Interviewer: Which surface does this nanobody cover on its target, archaeal DNA-directed RNA polymerase subunit H?

The target sequence: MHILQPKHTKISEKDAEELLRKMNISKAQLPKILSTDVGLPEGCNIGDIIKIDRKSGVYFRVVV

The starting nanobody: QVQLQESGGGLVQAGGSLRLSCAASGSTSRFSYEGWYRQAPGKLRELVAAIRGNGGTQYADSVKGRFTISRDNAKNTVYLQMNSLKAEDTAVYYCNAFRLRRGELTAYWGQGTQVTVSS

Backbone model:
């Protein structure tokens, strides 16, 4: 990963469930990231939630 | 650009009290979820208390009855009142906030403030 790109991390199923529960939302309400996105870590599957660390904050996407 | 700044940490004797503050700056007057987490050396970060946009609160079992989370919307600040402090409450305390806005879910973290409880 190029050092200037934000870090993308697949969060665990447990952490994903807790995130959705505490925010009272479903995966359908999250913004999407394509499974072909070059920033994704290896081993990502459709439906995984990706944490993106940026200077402006930590963002969440669902792989589609 | 949102920034969270914790304050109010320090050294206190067991049985004592501290009040932590988390002031938010930037164009972010509306968080959906705000909370306090703590991490002691060699342990995982754990939730201490949280407050939702609708006012609902949640507490870790270990702090129920001793800690109170509250929000002052005018100051854009969340407080953690910590009473009857114990040695096991010693940790770095982190402020955390989530915002859901225009379909975007974003999380923010402060840099932490140390709380040390002496016996």
């Amino acid at each position: 990963m190029h050092i200037l790109q934000p870090k993308h991390t697949k969060i665990s199923e447990k952490d994903a469930e807790e995130l959705l529960r505490k925010m009272n939302i479903s995966k359908a309400q999250l913004p999407k990231i394509l499974s072909t996105d070059v920033g994704l870590p290896e081993g990502c599957n459709i439906g995984d939630i990706i944490k993106i660390d940026r200077k402006s904050g930590v963002y969440f996407r669902v792989v589609v | 650009q949102v920034q969270l700044q914790e304050s109010g940490g320090g050294l206190v004797q067991a049985g004592g009290s501290l009040r932590l503050s988390c002031a938010a700056s930037g164009s972010t007057s509306r968080f959906s979820y705000e909370g306090w987490y703590r991490q002691a050396p060699g342990k995982l970060r754990e939730l201490v208390a949280a407050i939702r946009g609708n006012g609902g609160t949640q507490y870790a079992d270990s702090v129920k009855g001793r800690f109170t989370i509250s929000r002052d919307n005018a100051k854009n600040t969340v407080y953690l009142q910590m009473n009857s402090l114990k040695a096991e409450d010693t940790a770095v305390y982190y402020c955390n906030a989530f915002r859901l806005r225009r379909g975007e879910l974003t999380a923010y973290w402060g840099q932490g403030t140390q709380v040390t409880v002496s016996s």

Designer: It covers a helix bearing L19, K22 and M23, and a strand running through V58, Y59 and F60. Numbering is sequential along each chain, with no antibody scheme. All structures and outcomes here are computed predictions, and none is a measurement.

Interviewer: How does the starting design sit there?

Designer: The binder's Y33, Y37 and R52 gather around target K22. In CDR3, F98 and L105 cover the nonpolar patch of target L19, M23 and F60, while the backbones of L105 and A107 hydrogen-bond to the strand.

Interviewer: What happens with S32D/Q58E, in CDR1 and CDR2?

Designer: The calculation favors it, so it becomes the parent sequence, the base for further swaps. D32 rests against target M23, which serine only grazed. Binder position 58, previously without a steady contact, now puts a negative charge near target E18. That seems unhelpful, but the swaps' effects can't be separated.

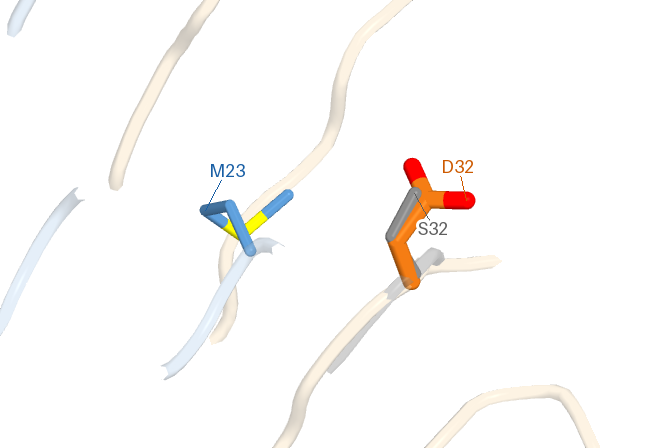
S32D beside target M23, with the old side chain gray, the new one orange and the target blue. These views use one predicted model apiece and draw its polar contacts as dashes; some don't hold up in repeat predictions, and the text doesn't count them.

Interviewer: And L100F/L105D, in CDR3?

Designer: This candidate is strongly disfavored, with no reliable pose. L100 only brushed target M23 and I25, but L105 lay on target L19, M23, L30 and F60. Burying a charge there is probably costly.

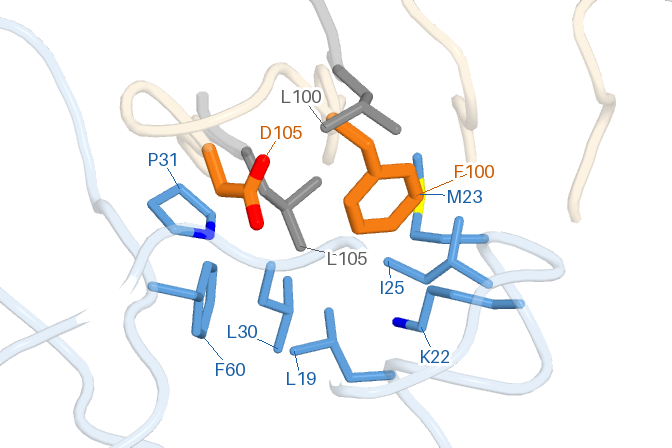
L100F/L105D laid onto the parent's pose, near target L19, M23 and F60.

Interviewer: What about Y33S/E104P?

Designer: Heavily disfavored, and the binder's placement becomes uncertain. Y33 leaned on target K22, and E104 touched target Y59 and formed a salt bridge with R61. Serine lacks the ring and proline the charge, so either could matter.

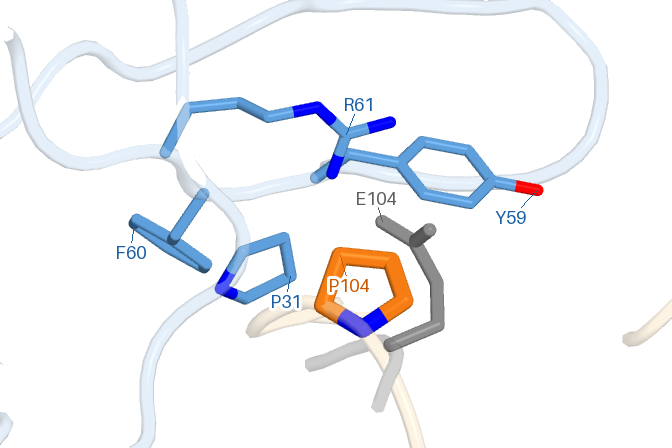
E104P laid onto the parent's pose, near target Y59 and R61.

Interviewer: How does T106A/A107E fare?

Designer: It is favored and becomes the parent sequence. A106 stays on target Y59 but gives up G57. E107 keeps alanine's backbone bond to target V58 and its contact with F60. Binder L100 and L105 gain target P31, while E104 loses its salt bridge. Binder E58 leaves target E18 and pairs with R21. The benefit may come from this wider resettling.

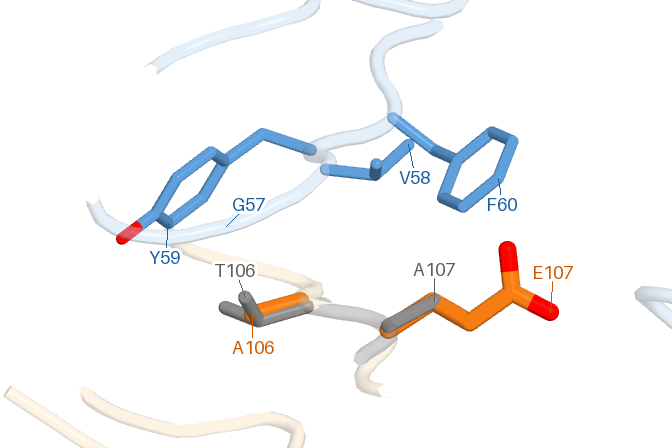
T106A/A107E along target G57, V58, Y59 and F60.

Interviewer: And G103M/E104I?

Designer: The calculation disfavors it sharply. Position 103 still skims target P31 and position 104 still touches Y59, so the contacts don't explain why.

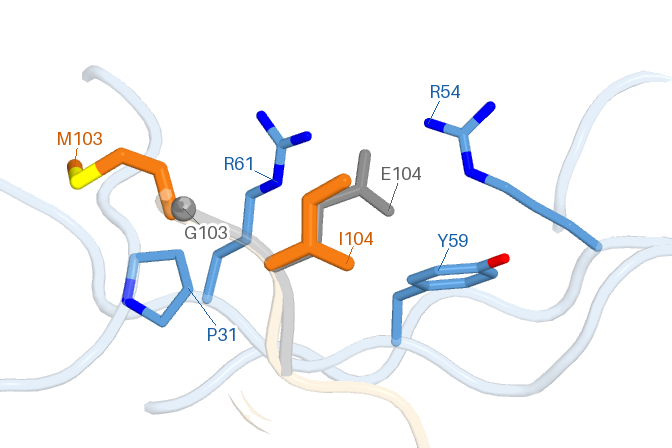
G103M/E104I near target P31, Y59 and R61.

Interviewer: What does E58D/G103L do?

Designer: It is strongly disfavored. Binder D58 loses the salt bridge to target R21, plausibly because aspartate is shorter. L103 only grazes target P31 and R61, and binder D32 comes off target M23.

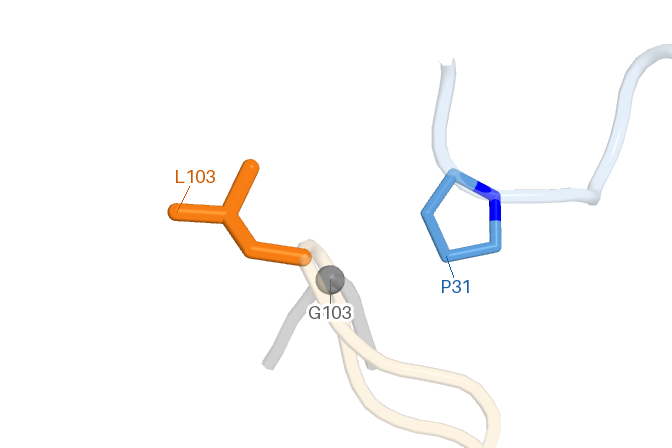
G103L beside target P31.

Interviewer: R52K/E107D keeps both charges. How does it do?

Designer: It is heavily disfavored, without a dependable pose. R52 hydrogen-bonded to the backbone of target R21 and K22, which lysine may not reproduce. E107 lay against target F60, and aspartate has less reach.

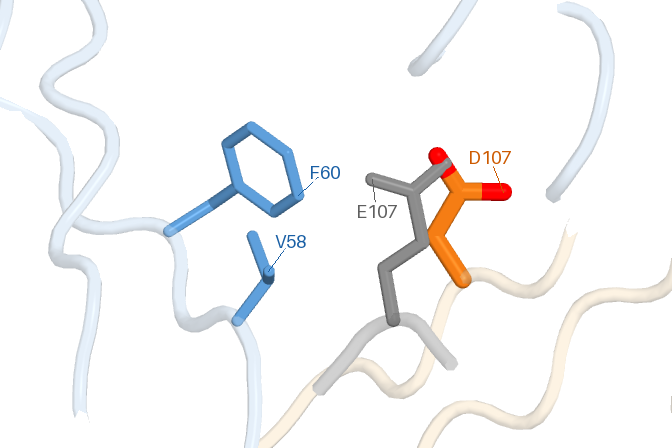
E107D beside target V58 and F60.

Interviewer: What about E104I/A106M?

Designer: Also strongly disfavored, with no trustworthy pose. Both original residues touched target Y59. A branched side chain and a longer one may fit poorly around that ring.

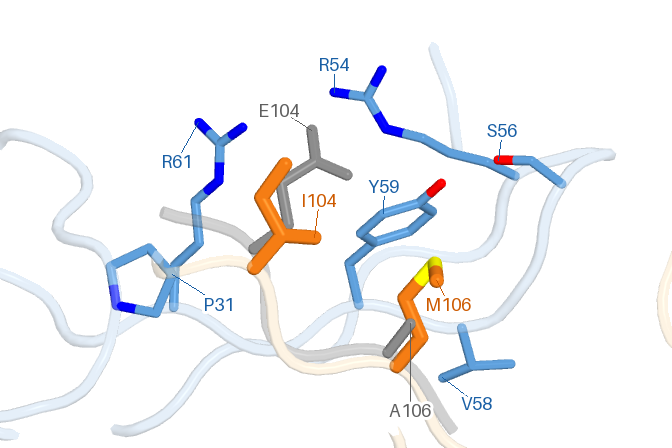
E104I/A106M near target V58, Y59 and R61.

Interviewer: And F98Y/A106P?

Designer: The calculation disfavors this by a wide margin and settles on no pose. F98 sat among target L19, K22, M23 and F60, where a hydroxyl may lack a partner. Proline, replacing alanine on target Y59, could distort the neighboring backbone bonds.

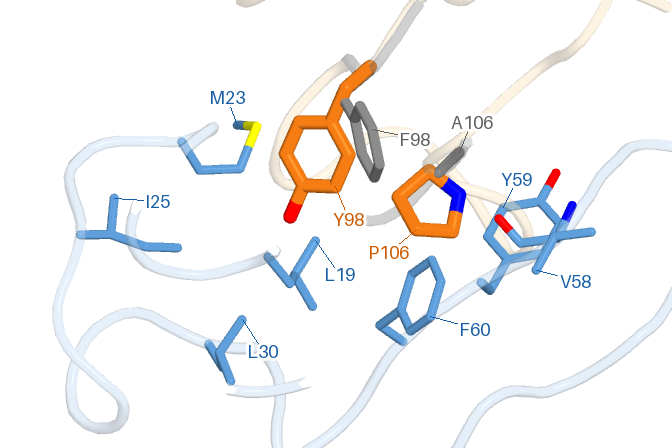
F98Y/A106P laid onto the parent's pose, near target L19, M23, Y59 and F60.

Interviewer: How about F98I/E107V?

Designer: It is heavily disfavored. Of phenylalanine's contacts, I98 retains only target M23, which binder L105 loses. V107 keeps the links to target V58 and F60. Binder N96 gains a hydrogen bond to target K22 and E104 regains R61, but these apparently don't offset the thinner packing.

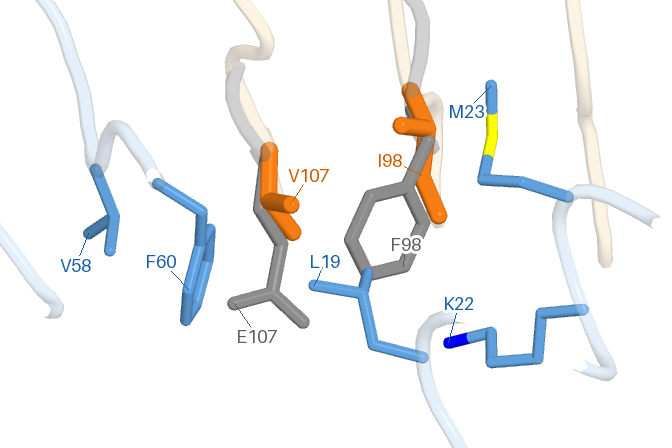
F98I/E107V near target K22, M23, V58 and F60.

Interviewer: What comes of L100I/L105Y?

Designer: A strongly disfavored candidate whose pose is unresolved. L100 lay on target P31, and L105 on the nonpolar patch. Tyrosine's bulk and hydroxyl may suit that patch poorly, though isoleucine could contribute.

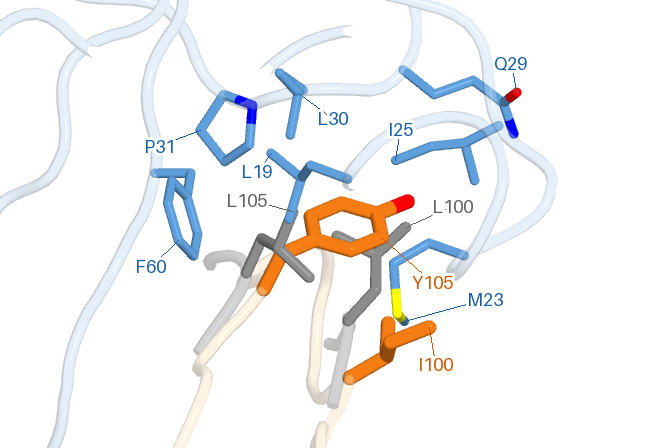
L100I/L105Y near target L19, M23, P31 and F60.

Interviewer: And G103D/L105M?

Designer: The calculation has no clear preference, so the parent sequence stays. M105, flexible and nonpolar, keeps leucine's contacts and adds target L30. D103 gains a backbone-mediated hydrogen bond with target R61, and binder L100 moves from target P31 to I25.

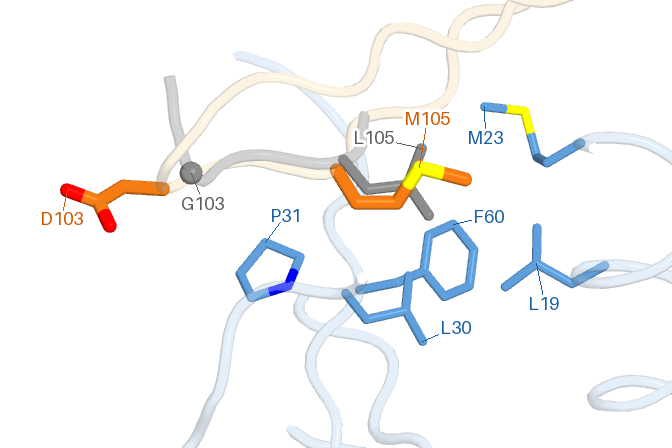
G103D/L105M near target L19, M23, L30, P31 and F60.

Interviewer: What about D32P/F98D?

Designer: It is sharply disfavored. P32 still touches target M23, but D98 trades its nonpolar packing for a salt bridge with target K22. The binder shifts, its backbone pairs differently with the strand, and its Y37 loses K22. The charge pair seems a poor substitute for covering the patch.

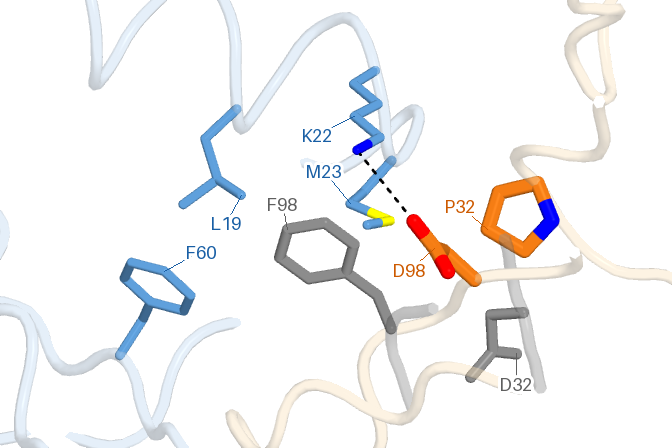
D32P/F98D near target L19, K22, M23 and F60.

Interviewer: And N96Y/L105Q?

Designer: Strongly disfavored, with no convincing placement. N96 only skirted target K22, where tyrosine might crowd. Glutamine puts a polar amide where leucine covered target L19, M23 and F60.

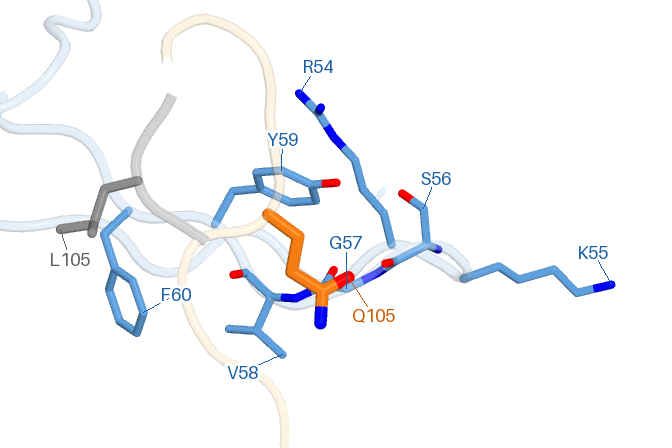
L105Q laid onto the parent's pose, near target V58, Y59 and F60.

Interviewer: What does E58A do alone?

Designer: The calculation disfavors it. The salt bridge with target R21 disappears, while binder L100 picks up target I25. Since this is a single swap, it suggests the glutamate's charge pair is useful.

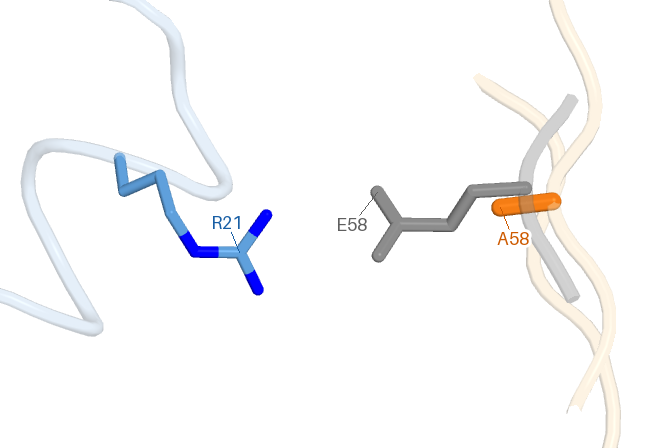
E58A beside target R21.

Interviewer: How does D32L/E104I fare?

Designer: It is heavily disfavored. The new residues keep target M23 and Y59 respectively, but binder L105 loses target L19 and Y108 loses G57, although N96 gains a bond to K22. Every candidate containing E104I does poorly, yet none isolates it.

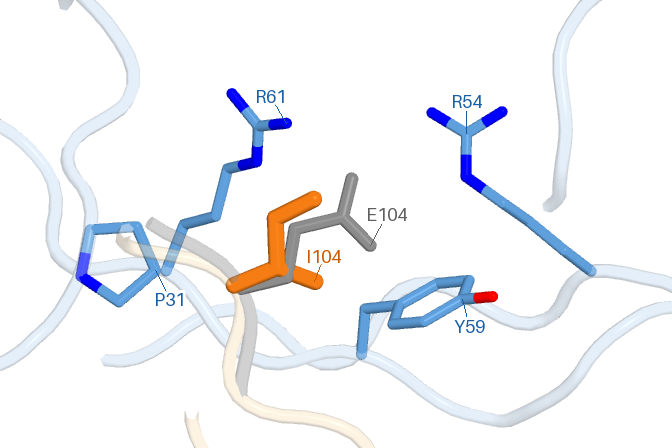
E104I near target Y59 and R61.

Interviewer: And L105F?

Designer: That is disfavored. The ring keeps leucine's contacts and adds target I25 and L30, while binder L100 moves from target P31 to I25 and Y33 reaches M23. Touching more isn't necessarily fitting better, and the ring may crowd its neighbors.

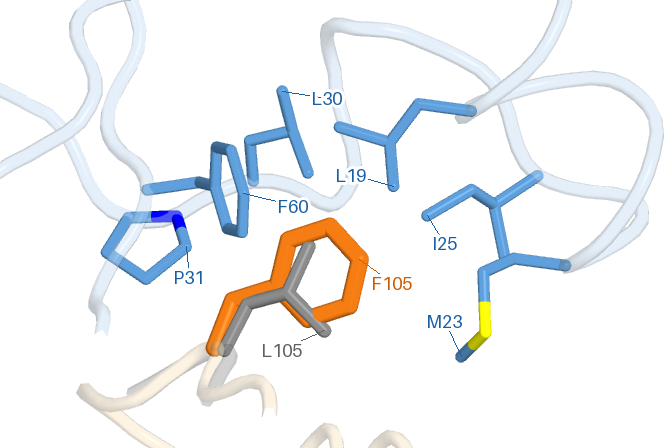
L105F among target L19, M23, I25, L30, P31 and F60.

Interviewer: What about F98L?

Designer: The calculation favors it, and it becomes the parent sequence. L98 keeps target L19, K22 and M23 but releases F60, and binder Y108 leaves target G57. Binder N96 now hydrogen-bonds to target K22, and E107 forms a salt bridge with it. Leucine perhaps makes room around the lysine while still covering the helix.

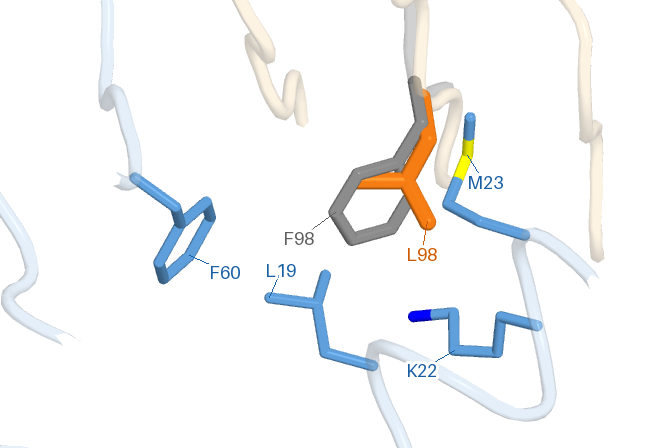
F98L near target L19, K22, M23 and F60.

Interviewer: Which design comes out best overall?

Designer: The one carrying S32D/Q58E/F98L/T106A/A107E. It is strongly favored over the start, and its predicted interface is confident.

Its sequence: QVQLQESGGGLVQAGGSLRLSCAASGSTSRFDYEGWYRQAPGKLRELVAAIRGNGGTEYADSVKGRFTISRDNAKNTVYLQMNSLKAEDTAVYYCNALRLRRGELAEYWGQGTQVTVSS

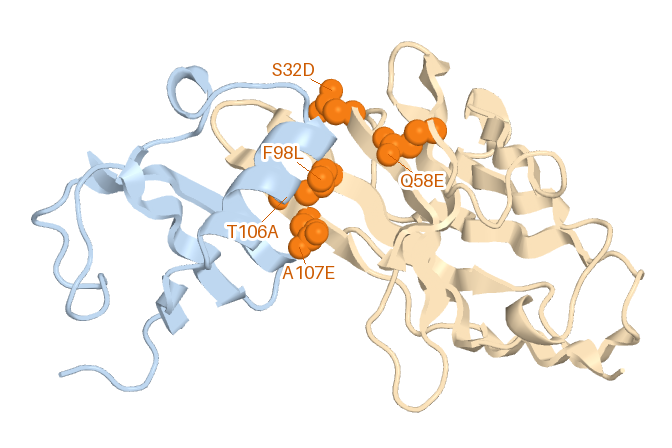
The final complex, with the target pale blue, the binder pale orange and the changed side chains as orange spheres.

Interviewer: So what does this target want from a binder?

Designer: The predictions favor medium-sized nonpolar side chains over target L19, M23 and F60: leucine at binder positions 98 and 105, with methionine possibly tolerated at 105. They favor backbone bonds from binder 105 and 107 to target F60 and V58, with E104 and a small A106 against target Y59. Target K22 is best surrounded by binder Y33, Y37, R52, N96 and E107, and target R21 paired with a glutamate at binder 58.

Phenylalanine does less well than leucine at both 98 and 105. The predictions also argue against polar or charged groups at those positions, prolines along the strand, large nonpolar residues at 103 and isoleucine at 104, though those warnings rest on paired swaps.